# Fitting a nanobody to a zeta toxin family protein

A binder for this site, on a zeta toxin family protein from Lactobacillaceae, faces a mixed chemical problem. Strands rich in isoleucine and valine lie among helical and loop segments bearing charges of both signs, so one surface must suit hydrocarbon and ions alike. Nothing here was tested at the bench: the structures and all effects on binding are model predictions.

Target sequence: MNRDEYEERKSRLDREQLIDGIINNYFDEYRGKNNEKQSIAIFIGGGSGSGKSTLRKKLVDSGELPNCLVIDSDILKKIIPEYSALSEEVPEMAASIVHEESSVMASKLFEKALEEKINFIFDATMKNTGKYEDFFSKLKSNGFQIELIITTVSIETAKSRNRQRFEYLKKSGQPARLVPDNIVEGSHEKVVESFEKLKDLADNWIIIDTEDTSKIVAVKGKICDEQLYQKFIGNDN

Starting nanobody: QVQLQESGGGLVQAGGSLRLSCAASGSILFFRSRGWYRQAPGKQREFVAISSLGAGNYAGSVKGRFTISRDNAKNTVYLQMNSLEPEDTAVYYCNVYYGRKRYWGQGTQVTVSA

Predicted complex (target, then binder):
Amino acid sequence: MNRDEYEERKSRLDREQLIDGIINNYFDEYRGKNNEKQSIAIFIGGGSGSGKSTLRKKLVDSGELPNCLVIDSDILKKIIPEYSALSEEVPEMAASIVHEESSVMASKLFEKALEEKINFIFDATMKNTGKYEDFFSKLKSNGFQIELIITTVSIETAKSRNRQRFEYLKKSGQPARLVPDNIVEGSHEKVVESFEKLKDLADNWIIIDTEDTSKIVAVKGKICDEQLYQKFIGNDN
Amino acid sequence: QVQLQESGGGLVQAGGSLRLSCAASGSILFFRSRGWYRQAPGKQREFVAISSLGAGNYAGSVKGRFTISRDNAKNTVYLQMNSLEPEDTAVYYCNVYYGRKRYWGQGTQVTVSA
Repeated sequence: MNRDEYEERKSRLDREQLIDGIINNYFDEYRGKNNEKQSIAIFIGGGSGSGKSTLRKKLVDSGELPNCLVIDSDILKKIIPEYSALSEEVPEMAASIVHEESSVMASKLFEKALEEKINFIFDATMKNTGKYEDFFSKLKSNGFQIELIITTVSIETAKSRNRQRFEYLKKSGQPARLVPDNIVEGSHEKVVESFEKLKDLADNWIIIDTEDTSKIVAVKGKICDEQLYQKFIGNDN
Repeated sequence: QVQLQESGGGLVQAGGSLRLSCAASGSILFFRSRGWYRQAPGKQREFVAISSLGAGNYAGSVKGRFTISRDNAKNTVYLQMNSLEPEDTAVYYCNVYYGRKRYWGQGTQVTVSA
């Protein structure tokens, strides 16, 4: 399946009903499972190569994060019906081809969790600061506790991790996309910008450095490692 | 509302070990940052250790000797204190940051004799 075939199917009259059905099935596992009065929204942000998804999985497996609904655009791409076929024909482009629809799906999941007051973890790119400001405002208006987790790493390590991941996937015959160095740099800068605007809206936040072993850089109300904090905000050296 | 109860303090000889516990009551999420502070007589309360989300940080004076850990099923955080020195003598307080507030326990006395 190529891009044009996907776009034709996306344009069909029944597309929204199809996508809503997929979202409902994904959401149904979590409906009615919150036993606490306080609903919690956990946002995990970080630049490309900062270890965001690896940390989330580790912490869910260890029980340090709740096993709840995960709103993650990369997960949602894989449940789009055409994604497997796109990945076979155009492995370097499949993720970008479906990205807009996976983002709409993530927003629909957010609205359902907001409406039904379901706990969730949102894997946030933080590219669009205004989007997350809107999300946080809606969550505050609906009585959610907002937790913000930021992963960070040196730009040099982020670039190296992205190149190593590309080479590994390519050699293993899996779909692989090389993220250009300037895109990696931009993603880290945007995360800092978004954090600065969002931190006062969040009830709690933490910055975790993933360079080697996980280290706390700062929490709301306390800078724990001044040197790493200055590197995070762009004051190297 | 969150309530914190420390335990495990006592008298120990220099070079010995103690394990402090901090049990939380109320509805606290597993991932909340939890820490230990201490206050020696006539001194200000000082940072000892903090744990959150598989990560930790320690005051320089205790790094390598103290280890913070968690039991999420019991909603409890621990401070393992090894190679204790008389300078470690203090009241030890646990805390949690929740709802834009920092909550404190009532403290547990640790006394390290020469």

Both chains are numbered sequentially, without an antibody numbering scheme. The nanobody initially sets Ile50 and Leu53 of CDR2 against hydrophobic target residues, while its Arg32 (CDR1) and Arg100 (CDR3) form salt bridges with the target's Glu147 and Asp203. Each trial mutates the template, meaning the best design so far, and is compared with it.

## CDR2 and its neighbors

Trial 1, Ser52Phe in CDR2, is strongly favored by the calculation. The small, polar serine only grazes the target's Ile206 and Ile216, whereas phenylalanine lies against both and also reaches Ile149 and Ile208. Covering these strand isoleucines with a nonpolar side chain probably explains the gain. The loop adjusts too: binder Leu53 gives up contacts with target Leu65, Ile149 and Ile208, and binder Gly56 gains a backbone hydrogen bond to target Ser214. This design becomes the template.

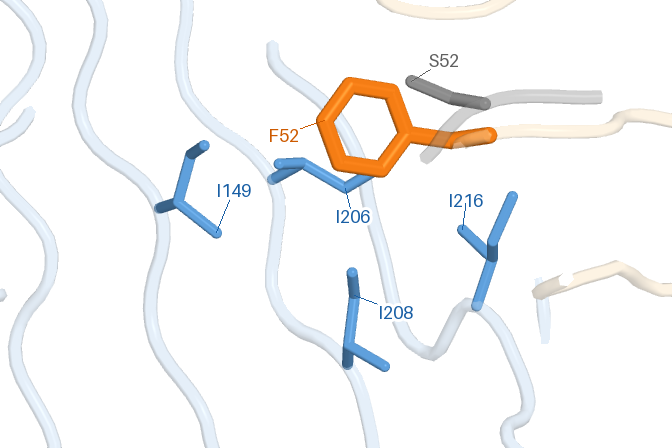
Ser52Phe beside target Ile149, Ile206, Ile208 and Ile216, with the old side chain gray, the new one orange and target residues blue. The close-ups each come from a single predicted structure, whose polar contacts are dashed; the text goes by what most predictions agree on, which may be fewer bonds.

Trial 2 combines Phe31Ala + Gly56Ala, in CDR1 and CDR2, and the predicted effect is negative. Residue 31 merely brushes the target's Glu64 in either form. At position 56, glycine makes backbone hydrogen bonds with target Ser214 and Ile216, and alanine keeps only the latter. That lost bond may matter, as may removal of the aromatic ring, but the two mutations cannot be separated. Neither is kept.

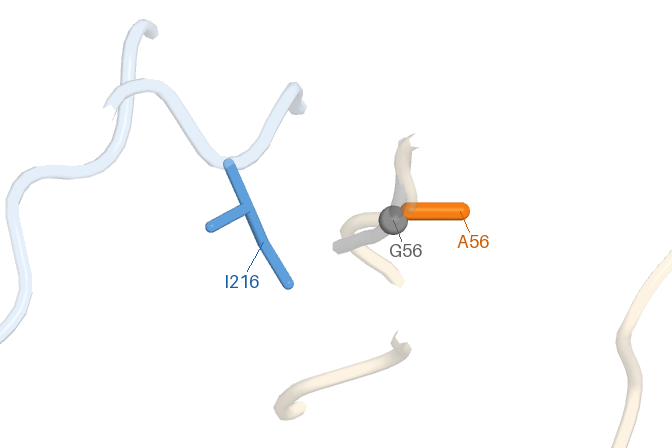
Gly56Ala, shown with target Ile216.

In trial 3, Ile50Trp in CDR2 is far inferior by the score. Isoleucine nestles against the target's Ile216, Val219 and Cys224; with tryptophan, the model finds no dependable placement for the nanobody. A plausible inference is that the rigid indole is too bulky for this spot. Ile50 stays.

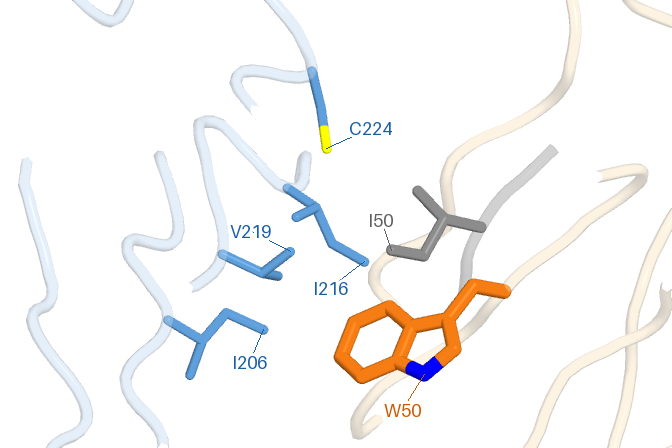
Ile50Trp near target Ile206, Ile216, Val219 and Cys224.

Trial 4 pairs Phe52Met + Tyr98Arg, in CDR2 and CDR3, and the calculation heavily disfavors it. In the template, Phe52 covers the isoleucine cluster and Tyr98 lightly touches the target's Gln38, Gln145 and Asn204. The mutant's binding arrangement is too uncertain for new contacts to be read. Two rings disappear and a positive charge arrives together, so neither mutation alone can be blamed. The template is unchanged.

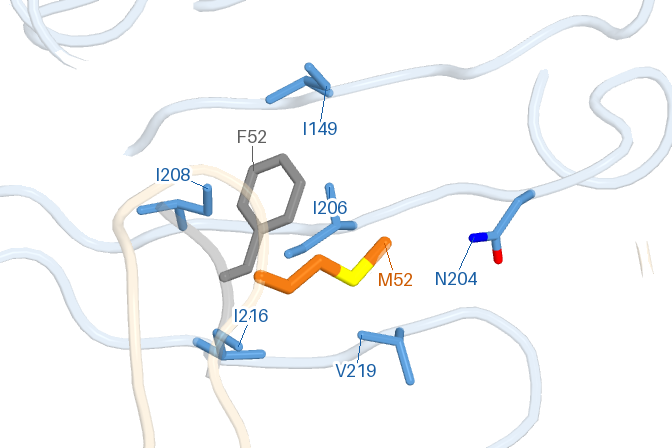
Phe52Met with target Ile149, Asn204, Ile206, Ile208, Ile216 and Val219.

For Phe52Leu alone, trial 5, the predicted effect is strongly negative. Phenylalanine's packing against target Ile149, Ile206, Ile208 and Ile216 gives way to a complex that cannot be modelled reliably. Hydrophobicity is evidently not enough here; the shorter, branched leucine may lack the reach or shape to fit. Phe52 is retained.

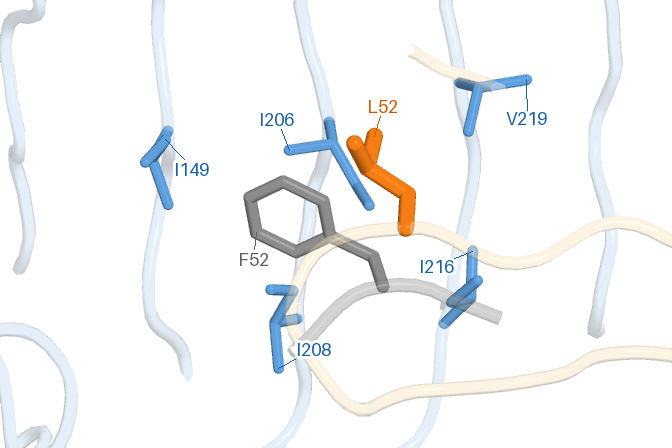
Phe52Leu among target Ile149, Ile206, Ile208, Ile216 and Val219.

Trial 6 introduces Gly54Asp in CDR2, which is superior by the score. Glycine has no consistent partner, but aspartate rests against Lys58 on a target helix and forms a salt bridge with it. Pairing these opposite charges is the likely benefit, and binder Phe31 also gains a hydrogen bond involving the backbone with target Glu64. Asp54 joins the template.

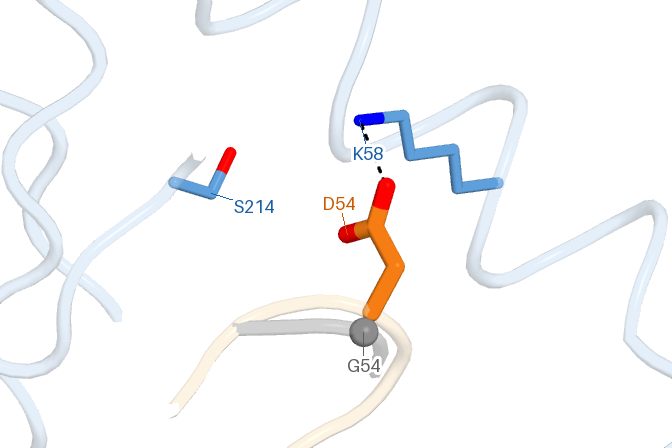
Gly54Asp with target Lys58 and Ser214.

## CDR3 and CDR1

The calculation is indifferent to trial 7, Gly99Pro in CDR3. Glycine skims the target's Gln145, and proline adds only glancing contact with Asp203 and Asn204. The loop appears to tolerate a more rigid backbone without profiting from it, and Gly99 remains.

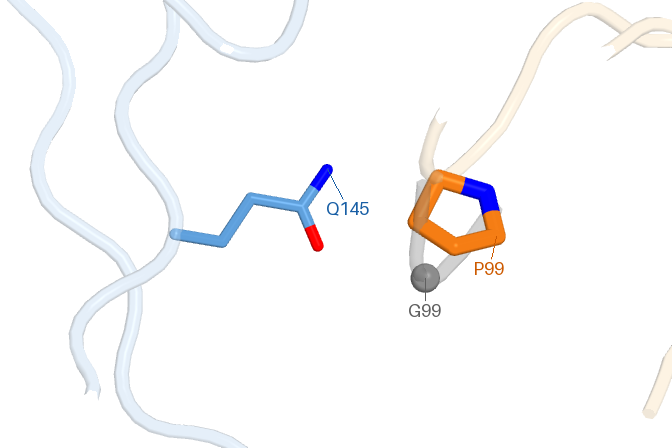
Gly99Pro next to target Gln145.

Trial 8, Arg100Trp in CDR3, is disfavored by the calculation. Arginine forms a salt bridge with target Asp203 and a hydrogen bond to the backbone of target Phe144. Tryptophan trades both for packing on Gln145, while binder Phe31 loses its contacts with target Ile42 and Glu64. A bulky aromatic group may suit this polar margin poorly and disturb the fit elsewhere. The mutation is dropped.

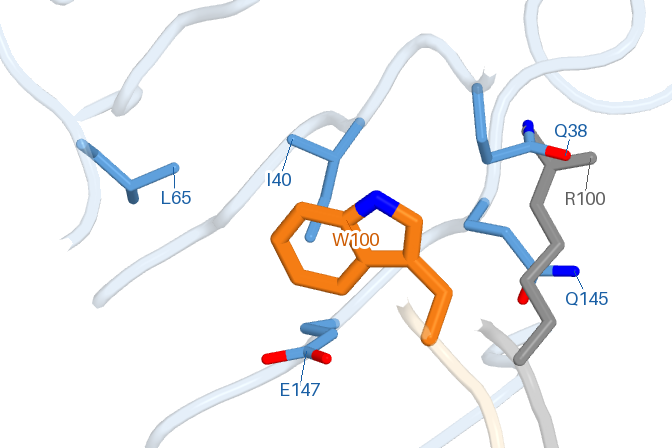
Arg100Trp, with the old binder overlaid on the new pose and target Gln38, Ile40, Leu65, Gln145 and Glu147 drawn.

With Phe30Leu in CDR1, trial 9, the predicted effect is neutral. Both side chains lean on the target's Glu64, suggesting that this contact does not require a ring. The template keeps Phe30.

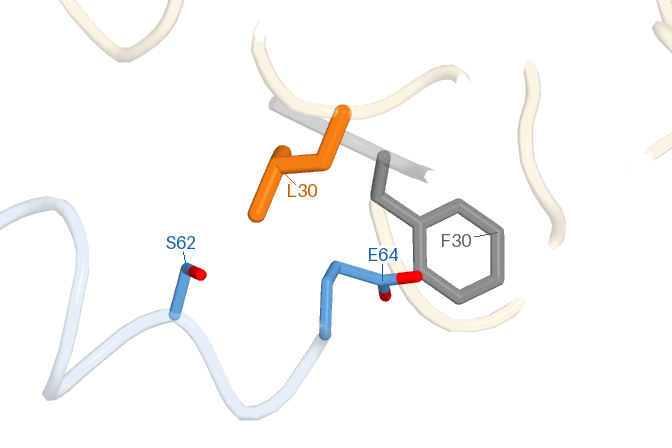
Phe30Leu beside target Ser62 and Glu64.

Trial 10, Gly99Tyr, comes out level with the template by the score. Where glycine scarcely meets target Gln145, tyrosine packs against Gln38 and Ile40, but binder Phe31 loses touch with target Ile42. The gain and loss may cancel, and the mutation is not adopted.

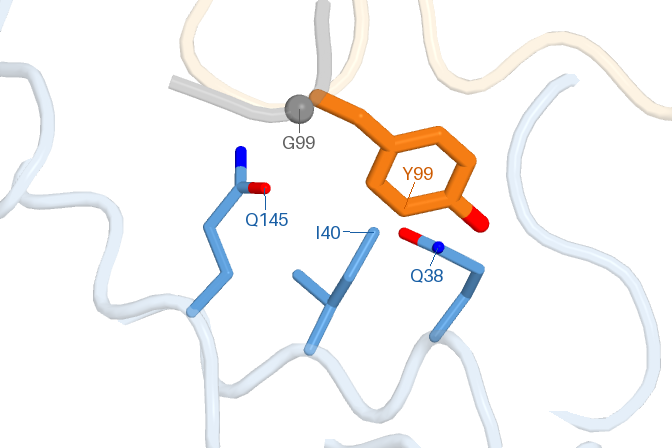
Gly99Tyr with target Gln38, Ile40 and Gln145.

## The backbone pairing of CDR2

The calculation favors trial 11, Gly56Thr. Threonine preserves both of glycine's backbone hydrogen bonds, to target Ser214 and Ile216, and neighboring binder Ala55 now packs on Ile216. The contacts change too little to explain the result fully. Beta-branched residues prefer an extended backbone, so threonine may steady this strand-like pairing in a way that glycine and alanine do not. Thr56 is carried forward.

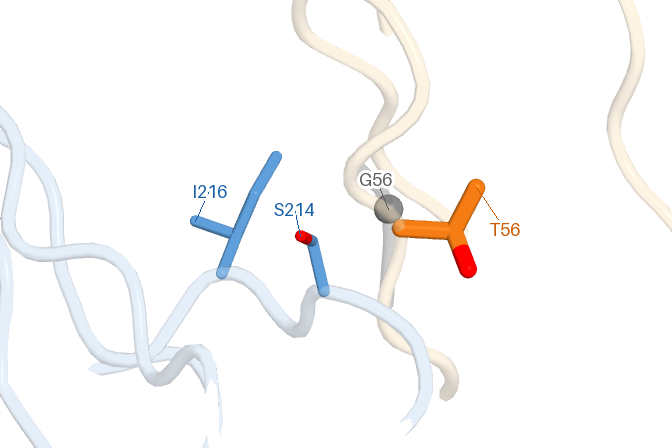
Gly56Thr alongside target Ser214 and Ile216.

## The polar margin and the hydrophobic strands

Trial 12, Tyr97Phe in CDR3, leaves the prediction essentially unchanged. Removing the hydroxyl costs a hydrogen bond to the backbone of target Asp203, but the ring still lies on Asn204. Elsewhere, binder Leu53 meets target Leu55, and binder Arg100 bonds to the Phe144 backbone. The hydroxyl seems dispensable, although Tyr97 stays in the template.

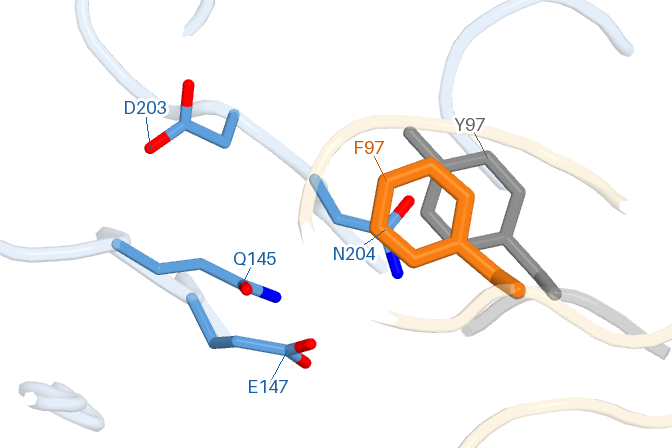
Tyr97Phe near target Gln145, Glu147, Asp203 and Asn204.

Trial 13 makes Phe52Met + Arg100Asp, and the predicted effect is positive. Of the isoleucines covered by phenylalanine, methionine retains only target Ile206. Asp100 gives up the salt bridge to target Asp203 and just grazes Lys220. Meanwhile, binder Leu29 settles on target Gln38 and Ile40, and binder Asn57 on Cys224, while binder Phe30, Ile50 and Ala55 each lose a contact.

These contacts do not readily explain the improvement. In the starting design Arg100 lies near the target's Lys140 and Lys220, so reversing its charge might relieve repulsion, but neither mutation is tested alone. Methionine's different showing in trial 4, with another partner mutation and an earlier template, suggests that context matters. Both mutations enter the template.

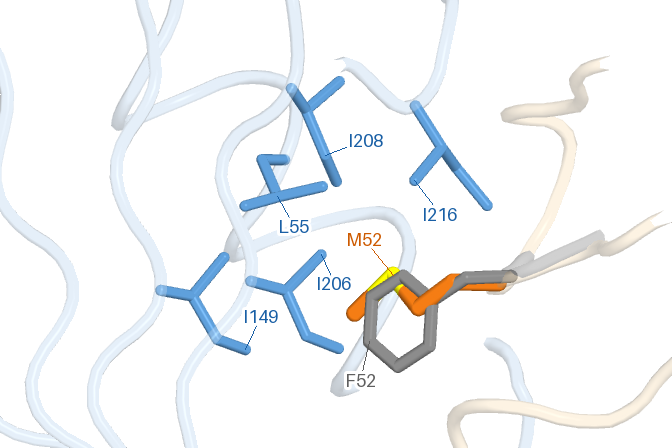
Phe52Met with target Leu55, Ile149, Ile206, Ile208 and Ile216.

Trial 14, Arg32Tyr + Tyr98His in CDR1 and CDR3, is inferior by the score. Arg32 packs on target Ile42 and forms a salt bridge with Glu147, whereas tyrosine finds no lasting partner. His98 hydrogen-bonds to Glu147 in place of Tyr98's bond to Gln145 and no longer packs on Asp203. Binder Leu29 and Asn57 lose their recently gained contacts, though Phe30 picks up target Leu59, Glu64 and Leu65. The missing salt bridge is a reasonable suspect, but its share is not isolated. Both mutations are rejected.

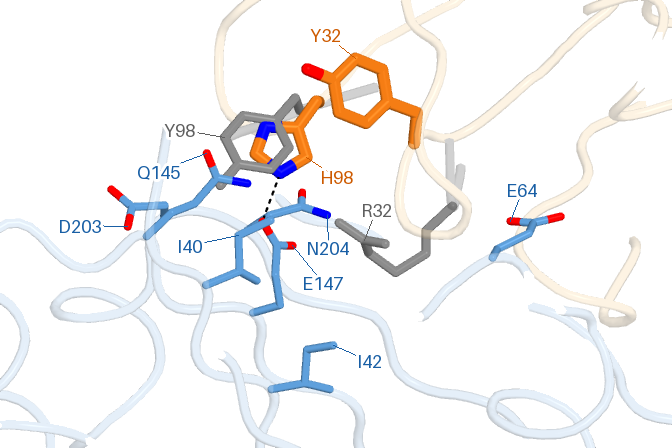
Arg32Tyr + Tyr98His with target Ile40, Ile42, Glu64, Gln145, Glu147, Asp203 and Asn204.

## The resulting interface

The best design overall comes from trial 13 and differs from the start by Ser52Met + Gly54Asp + Gly56Thr + Arg100Asp. It is far superior to the starting nanobody by the score, and its interface is predicted with confidence.

Final nanobody: QVQLQESGGGLVQAGGSLRLSCAASGSILFFRSRGWYRQAPGKQREFVAISMLDATNYAGSVKGRFTISRDNAKNTVYLQMNSLEPEDTAVYYCNVYYGDKRYWGQGTQVTVSA

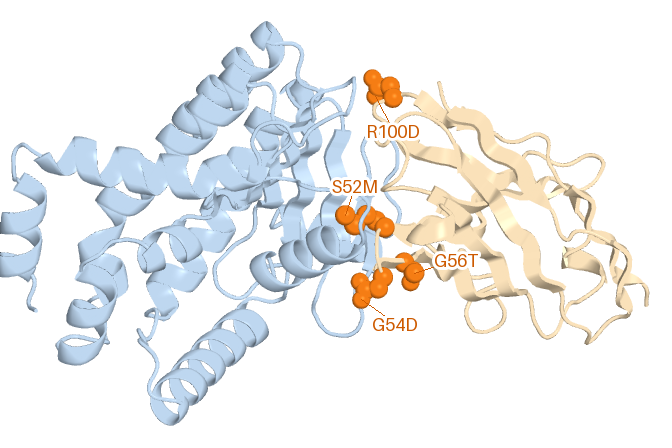
The whole final complex, with the target pale blue, the binder pale orange and side chains that differ from the start as orange spheres.

## What this target wants

The predictions favor a CDR2 that fits the target's hydrophobic strands closely. That means isoleucine at binder position 50, against Ile216 and Val219, and a far-reaching nonpolar side chain at 52, against Ile206: phenylalanine, or methionine in the company of Asp100. They also favor aspartate at 54, opposite target Lys58, and threonine at 56, where the backbone pairs with target Ser214 and Ile216.

Around this core, the favored design keeps binder Leu29 on target Ile40, Arg32 paired with target Glu147, and Tyr98 hydrogen-bonded to target Gln145. Binder positions 30, 97 and 99 tolerate the substitutions tried without computed benefit, and position 100 can do without its salt bridge in the Met52 design.

The calculations argue against tryptophan at 50 or 100, leucine at 52, and the pairs Phe31Ala + Gly56Ala, Phe52Met + Tyr98Arg and Arg32Tyr + Tyr98His. On this surface they reward matched shape and well-placed charge more than added bulk.